Editing an antibody against a cytidylate kinase-like protein

The target was a cytidylate kinase-like family protein from Chloroflexota, possibly a single domain of it. The site lay across several helices and a neighbouring stretch of strand, a surface mixing charged side chains with hydrophobic patches. The binder was an antibody Fv.

Target sequence: MSAVTVSRQVSSHGDELAALVAQRLGWRLVSRELINQAAREAGVPEVALAEMDELGLLNIRPSARGWRAYRMQVERILHNLADEGNVVIVGRGGQVVLRTRPDVLHVRVVAPLEMRLSWLQQERGLSREAAVAHLEASCRTRARYIRRSYHVDVNDPALYHLVINTGLLSFEQAANLIIQALREIGGL

Starting design: VH: EVQLVESGGGLVQPGGSLRLSCAASGFILKFKAIHWVRQAPGKGLEWVASILPGVGITYYADSVKGRFTISADTSKNTAYLQMNSLRAEDTAVYYCARDNNDLLFTSDGLKYWGQGTLVTVSS VL: DIQMTQSPSSLSASVGDRVTITCRASQSLLISVAWYQQKPGKAPKLLIYSTSSLQSGVPSRFSGSRSGTDFTLTISSLQPEDFATYYCQQENYLRQTFGQGTKVEIK

Backbone model:
């Protein structure tokens, strides 16, 4: 059964690219937020809330036991999705958890910092200073999850089949490349 | 501050065509999904079509595929619904609506709705 | 396609009553649901998104929950202004699926 994982820089429009890929394939799209909500419902609400609070406003500090339980639930969810197949999975370490599945394609979406800041300002109504703080806090929180859970750098290109720059490629061009790569690994 | 204003409704004969407009203000249309949802008199809500203009994603309900085309002109900050081969069962108030956030697949619900425009298909 | 079967189609209740409305999804996979209130002649108003998150400006007497494929909207103490029709909506993908609606009448 085939799947695509999408990891992305904050404000890179990687979520939109994931949606386009899912639409072209007729596949399900599963967001980071849905995975986190399912883990919360499985009984790890403290960690799930900490992971949604990317700006650190709630000052939540879950225990090591809580983190392990959360990770186990996320991994269970990710494996169940890959077993069902025909799914585009956004975030939550899919590129690490599913790395041993030969028909799952791992993609990271990036864009130039200046573009990501401009998009965040426009889309959230933020000053430049607030957008920088928001982006830095969110990047730190997302990188912390991967580093803590799996001892890898989310920016390590060796985790992915493809790194796609949406600042240099159109959505159509980027989706074409992802779909062709999926064909090449035998996922279609 | 976010506003959606539908226009273009009216009376049309079966087999006819009509183009609805959804003028957006208070946000940049290119970066947001826009949805058309209709409601026949005395009936429930029925999703019709969706567009994410910046990416070029469109989706259609089975009941309108091949007859309706959703589009957007980002320079005018306006979405459109071109309705062809109209049938009596297409009679409804047509709303345009926008998601609560920037992420389509998270679907934080449809927070912003226009006032609706009535389309009546009868001979 | 995910179908949402909403029940009941209508109900009558008194001011102060606890009211529940249910939508059942046709599939058990990861899905999320929004709830809307619609008064005659008006566009729908978003109440709940992401199954259980209260939209800004909505009174705290409204809540959303799920059990398996059953999603529930609860009004803990019905008020006169709550008479309306309520709709659930599946939130995955651009494709939207609405429930049939529930008319709540206050007597």
């Amino acid at each position: 059964m085939s799947a695509v994982t999408v990891s992305r820089q904050v404000s890179s429009h990687g979520d939109e690219l994931a949606a386009l890929v899912a639409q072209r394939l007729g596949w399900r799209l599963v967001s980071r937020e849905l995975i986190n909500q399912a883990a919360r419902e499985a009984g790890v609400p403290e960690v799930a809330l900490a992971e949604m609070d990317e700006l650190g406003l709630l000052n939540i500090r879950p225990s090591a036991r809580g983190w392990r339980a959360y990770r186990m639930q996320v991994e269970r969810i990710l494996h169940n999705l890959a077993d069902e197949g025909n799914v585009v999975i956004v975030g939550r370490g899919g590129q690490v958890v599913l790395r041993t599945r030969p028909d799952v394609l791992h993609v990271r979406v990036v864009a130039p910092l200046e573009m990501r800041l401009s998009w965040l300002q426009q889309e959230r109504g933020l000053s430049r200073e607030a957008a920088v703080a928001h982006l830095e806090a969110s990047c730190r929180t997302r990188a912390r999850y991967i580093r803590r859970s799996y001892h890898v750098d989310v920016n390590d290109p060796a985790l992915y089949h493809l790194v796609i720059n949406t600042g240099l490629l159109s959505f159509e061009q980027a989706a074409n490349l992802i779909i062709q790569a999926l064909r090449e690994i035998g996922g279609l | 501050e976010v506003q959606l204003v539908e226009s273009g409704g009216g009376l049309v004969q079966p087999g006819g065509s009509l183009r609805l407009s959804c003028a957006a203000s208070g946000f940049i249309l290119k970066f947001k999904a826009i949805h058309w949802v209709r409601q026949a008199p005395g009936k429930g809500l029925e999703w019709v079509a969706s567009i994410l203009p910046g990416v070029g994603i469109t989706y259609y309900a089975d009941s309108v595929k091949g007859r309706f085309t959703i589009s957007a002109d980002t320079s005018k900050n306006t979405a459109y619904l071109q309705m062809n081969s109209l049938r009596a069962e297409d009679t409804a108030v047509y709303y345009c609506a926008r998601d609560n956030n920037d992420l389509l697949f998270t679907s934080d619900g449809l927070k912003y709705w226009g006032q609706g425009t009535l389309v009546t298909v009868s001979s | 396609d995910i179908q949402m079967t909403q029940s009941p189609s209508s109900l009558s209740a008194s001011v102060g009553d606890r009211v529940t409305i249910t939508c059942r999804a046709s599939q058990s996979l990861l899905i999320s649901v929004a709830w809307y209130q619609q008064k005659p002649g008006k566009a729908p108003k978003l109440l709940i998104y992401s199954t259980s998150s209260l939209q800004s400006g909505v009174p705290s007497r409204f809540s959303g929950s799920r059990s398996g494929t059953d999603f529930t909207l609860t009004i803990s103490s019905l008020q006169p202004e709550d008479f309306a029709t309520y709709y659930c909506q599946q939130e995955n993908y651009l494709r939207q699926t609405f429930g049939q609606g529930t008319k709540v009448e206050i007597k």

All structures and effects here were computed, by comparing predicted complexes, and none was measured. Binder residues carry H: for the heavy chain or L: for the light, and residues without a prefix belong to the target. Numbering runs sequentially along each chain rather than following an antibody scheme. Each trial edited the best design so far, called the parent.

The first trial was H:F105->L, in CDR-H3, and the thing to know about it is that it strengthened the predicted interaction with the target. The phenylalanine had rested against D15, L29 and S31. Leucine kept D15 and L29, reached V90 and made a backbone hydrogen bond to S31. A smaller, branched side chain may have let the loop settle closer to the strand. This design became the parent.

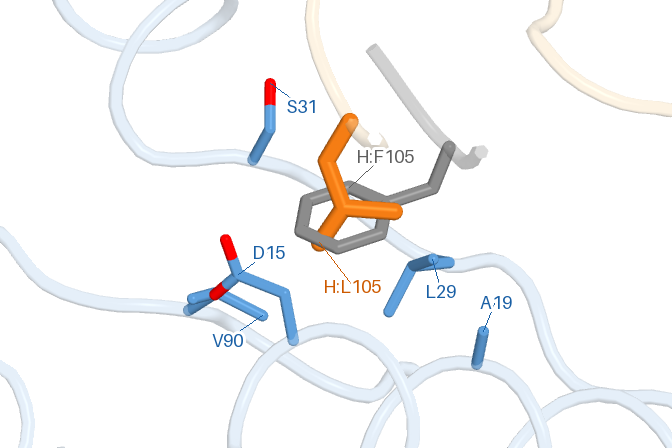
H:F105->L beside target D15, A19, L29, S31 and V90, with the old side chain gray, the new one orange and the target's residues blue. In every panel, a dashed line is a polar contact in that particular model; the text counts only contacts that most of the models share.

With H:Y59->H, in CDR-H2, the binder was expected to bind far less tightly. Both rings lay against Q23, so the contacts did not explain the size of the drop. Histidine is smaller and more polar, and perhaps covered that surface less well. The tyrosine stayed.

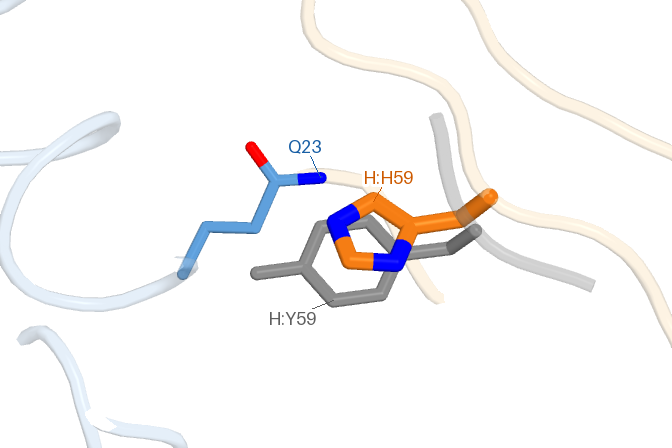
H:Y59->H with target Q23.

As a result of H:L103->E, in CDR-H3, predicted affinity was gained. The leucine had only grazed E33 and R124, whereas glutamate formed salt bridges with R32 and R142. Nearby, H:S107 gained a backbone hydrogen bond to E33, and L:Y93 gained one to the backbone of S31 while losing touch with A19. The new pairings apparently outweighed two like-charge approaches, H:E103 to E54 and H:D108 to E33. The edit was carried forward.

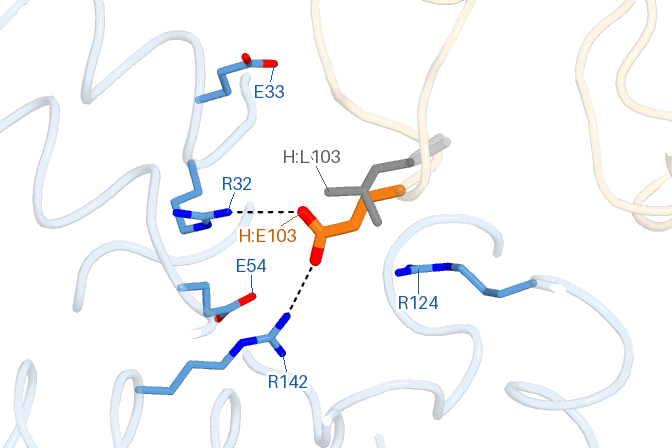
H:L103->E among target R32, E33, E54, R124 and R142.

The H:T106->D edit, further along that loop, left modelled affinity about where it was. Threonine had leaned on E33, which aspartate hardly reached, as might be expected of two acids. H:D108 no longer sat close to E33, but H:E103 now approached D15, so one repulsion may simply have replaced another. The parent was kept.

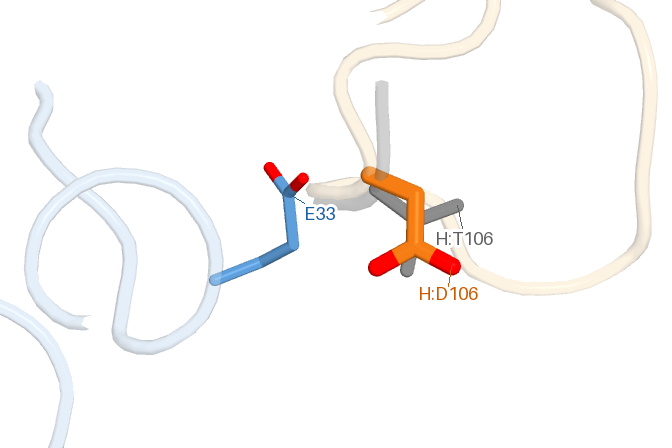
H:T106->D with target E33.

Next came H:T58->K, in CDR-H2, which left the predicted interaction essentially alone. Threonine and lysine made the same hydrogen bond to Q23 through their backbone, a contact that asks little of the side chain. The edit was not taken up.

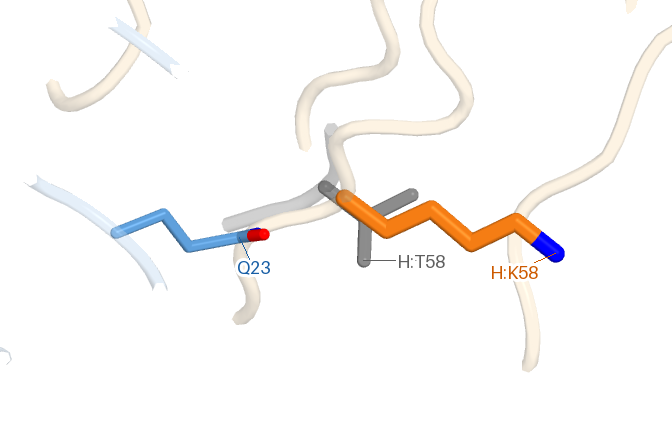
H:T58->K with target Q23.

With L:S32->M, in CDR-L1, the binder was expected to bind about as tightly as before. Serine had just brushed L34 and Q37, and the longer methionine lay against both, plus E33. Covering this partly polar surface brought no evident benefit, and serine remained.

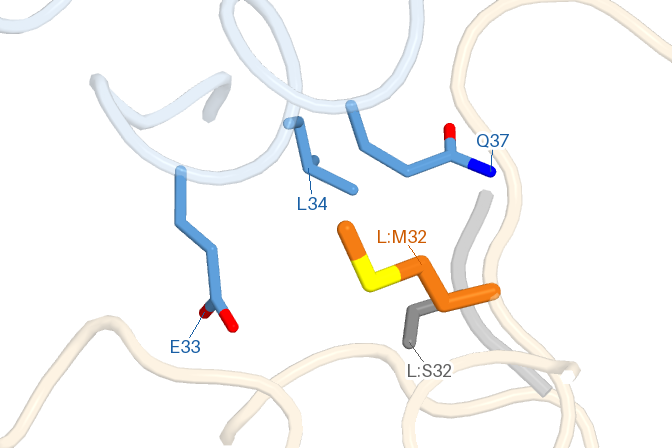
L:S32->M beside target E33, L34 and Q37.

As a result of L:L30->W, also in CDR-L1, predicted affinity was lost. Leucine had nestled against L34, I77 and L81 while its backbone hydrogen-bonded to R28. Tryptophan kept I77 and L81 and touched R28, V30 and Q37, but gave up L34 and the backbone bond. L:Y93 also lost its hydrogen bonds to S31. The bulky ring probably pushed the light-chain loops out of position, and the edit was dropped.

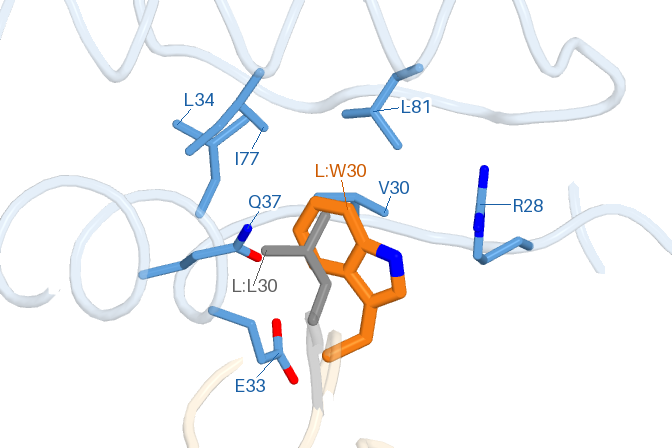
L:L30->W among target R28, V30, E33, L34, Q37, I77 and L81.

The H:I57->S edit, in CDR-H2, severely compromised computed affinity. Isoleucine had covered A19, L20 and Q23 on one helix face, while serine scarcely met L20 and Q23. H:L105 also lost V90, and H:E103 came close to the acidic D15. A new hydrogen bond from H:Y59 to the A19 backbone did not compensate, which suggests that this patch needed hydrophobic cover. Isoleucine was retained.

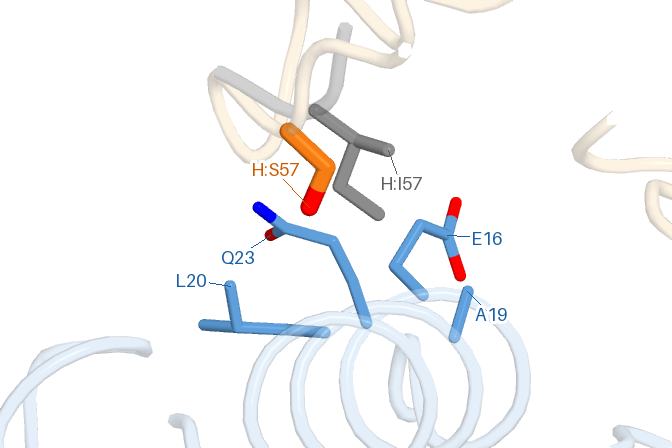
H:I57->S beside target E16, A19, L20 and Q23.

The thing to know about L:S53->R, in CDR-L2, is that it made little difference to the predicted interaction. Serine had no consistent contact with the target. Arginine stretched to M52 but formed no salt bridge, and elsewhere H:D102 lost its backbone hydrogen bond to R124. The parent was unchanged.

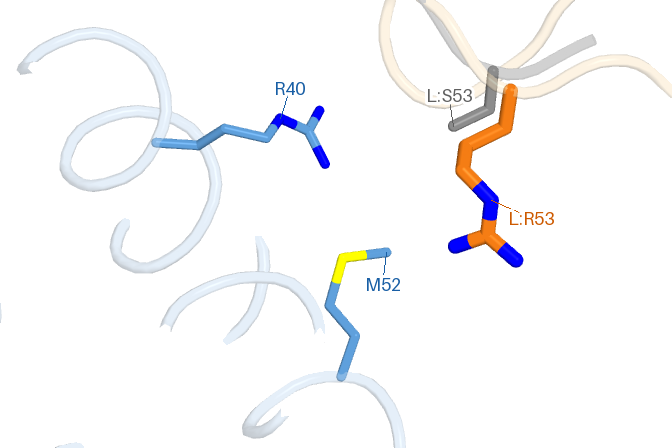
L:S53->R with target R40 and M52.

With L:Y93->K, in CDR-L3, the binder was expected to bind less tightly. Tyrosine had lain against L29, S31 and L34 and hydrogen-bonded to S31, including its backbone. Lysine held none of these contacts, and the bond from H:D102 to R124 went too. A flexible, charged chain seems a poor substitute for a ring that can both pack and hydrogen-bond, and the edit was discarded.

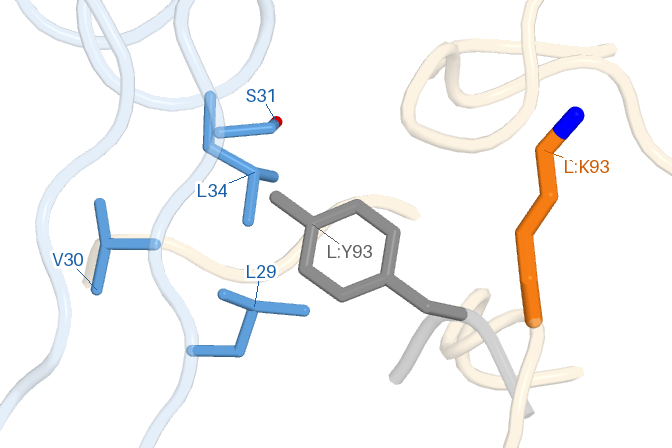
L:Y93->K beside target L29, V30, S31 and L34.

As a result of L:L30->I, predicted affinity was neither gained nor lost to any real degree. Unlike tryptophan, isoleucine preserved the backbone bond to R28 and the contacts with L34, I77 and L81. It added V30, I35 and A38 without apparent reward, so either medium-sized aliphatic residue seemed to suit this patch. Leucine stayed.

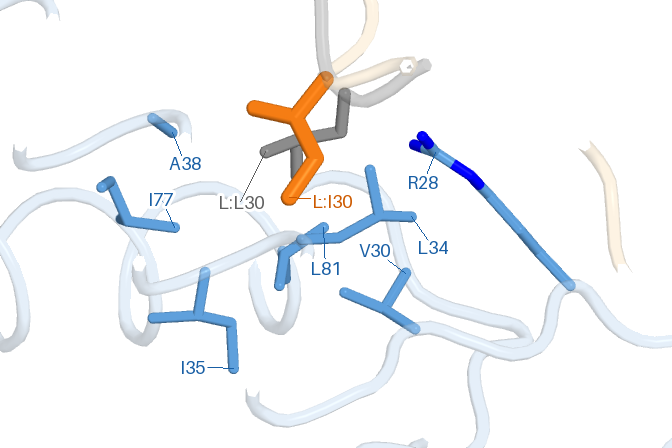
L:L30->I among target R28, V30, L34, I35, A38, I77 and L81.

The H:L105->F edit, which restored the starting residue in the current parent, compromised modelled affinity. The ring kept D15 and L29 but shifted toward E16 and A19, giving up V90 and both the packing and backbone bond at S31. H:S107 lost its bond to E33, and H:D102 stopped packing against R124. This agreed with the first trial, and leucine was kept.

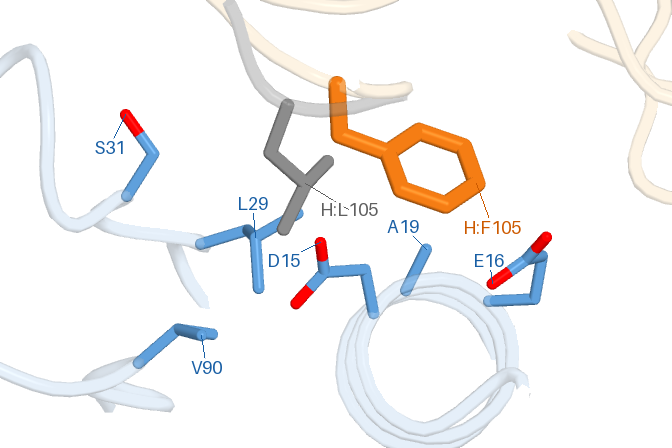
H:L105->F among target D15, E16, A19, L29, S31 and V90.

Then came H:D102->N, in CDR-H3, which left the predicted interaction much as it was. Asparagine preserved the backbone hydrogen bond to R124 but no longer packed against it, and H:E103 moved near D15. Aspartate had formed no salt bridge there, which may be why its charge was dispensable. The edit was set aside.

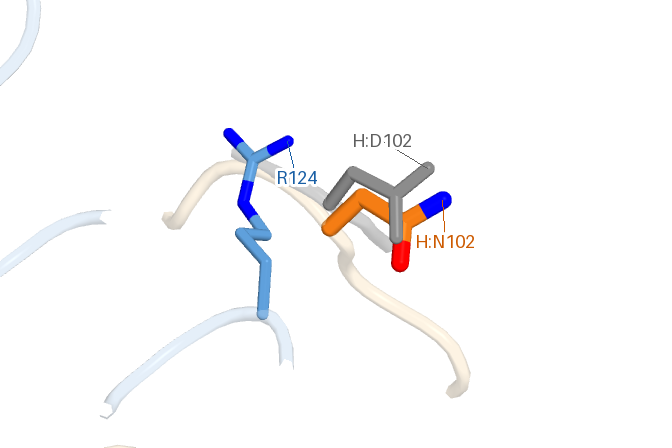
H:D102->N with target R124.

With H:G54->K, in CDR-H2, the binder was expected to bind more tightly. Glycine had made only glancing contact with F171. Lysine lay along H13 and E16, hydrogen-bonded to H13 and formed salt bridges with E16 and E123. A long, positive side chain was a natural match for two acids that glycine could not engage. This became the new parent.

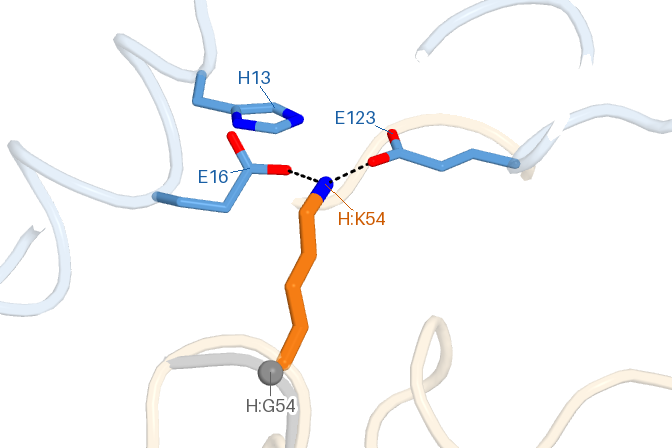
H:G54->K beside target H13, E16 and E123.

The H:T58->Y edit had no appreciable effect on predicted affinity. Like threonine and lysine before it, tyrosine engaged Q23 only through a backbone hydrogen bond. Threonine remained.

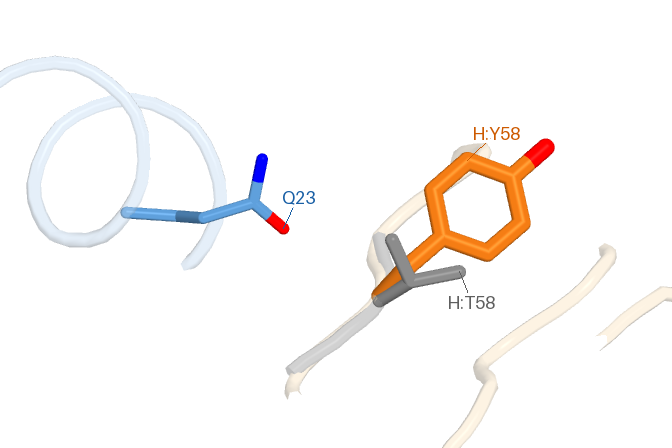
H:T58->Y with target Q23.

The best design overall therefore carried H:F105->L + H:L103->E + H:G54->K. It was predicted to bind far better than the start, with a confidently modelled interface. In this model H:E103 paired with R124 rather than R32 and R142, so its exact arginine partner was uncertain.

Final design: VH: EVQLVESGGGLVQPGGSLRLSCAASGFILKFKAIHWVRQAPGKGLEWVASILPKVGITYYADSVKGRFTISADTSKNTAYLQMNSLRAEDTAVYYCARDNNDELLTSDGLKYWGQGTLVTVSS VL: DIQMTQSPSSLSASVGDRVTITCRASQSLLISVAWYQQKPGKAPKLLIYSTSSLQSGVPSRFSGSRSGTDFTLTISSLQPEDFATYYCQQENYLRQTFGQGTKVEIK

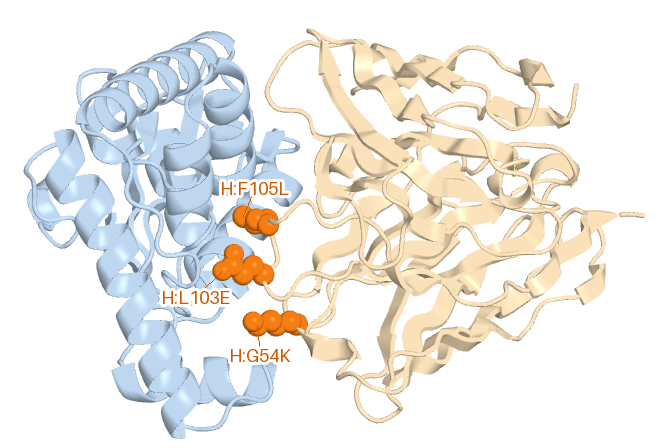
The whole final complex, with the target pale blue, the binder pale orange and the side chains that differ from the start as orange spheres.

The predictions favored hydrophobic side chains of the right size: isoleucine at H:57 over A19 and L20, leucine at H:105 against L29 and V90, and leucine or isoleucine at L:30 against L34, I77 and L81. They favored tyrosine at H:59 beside Q23 and at L:93 beside S31. Charge helped where it found partners, with lysine at H:54 between E16 and E123 and glutamate at H:103 near the target's arginines.

The models argued against the larger aromatic rings tried at H:105 and L:30, against lysine at L:93, and most strongly against serine at H:57 or histidine at H:59. They offered little reason to change side chains at H:58 and H:102, which hydrogen-bonded through their backbone, or to lengthen L:32 and L:53 merely to touch more surface.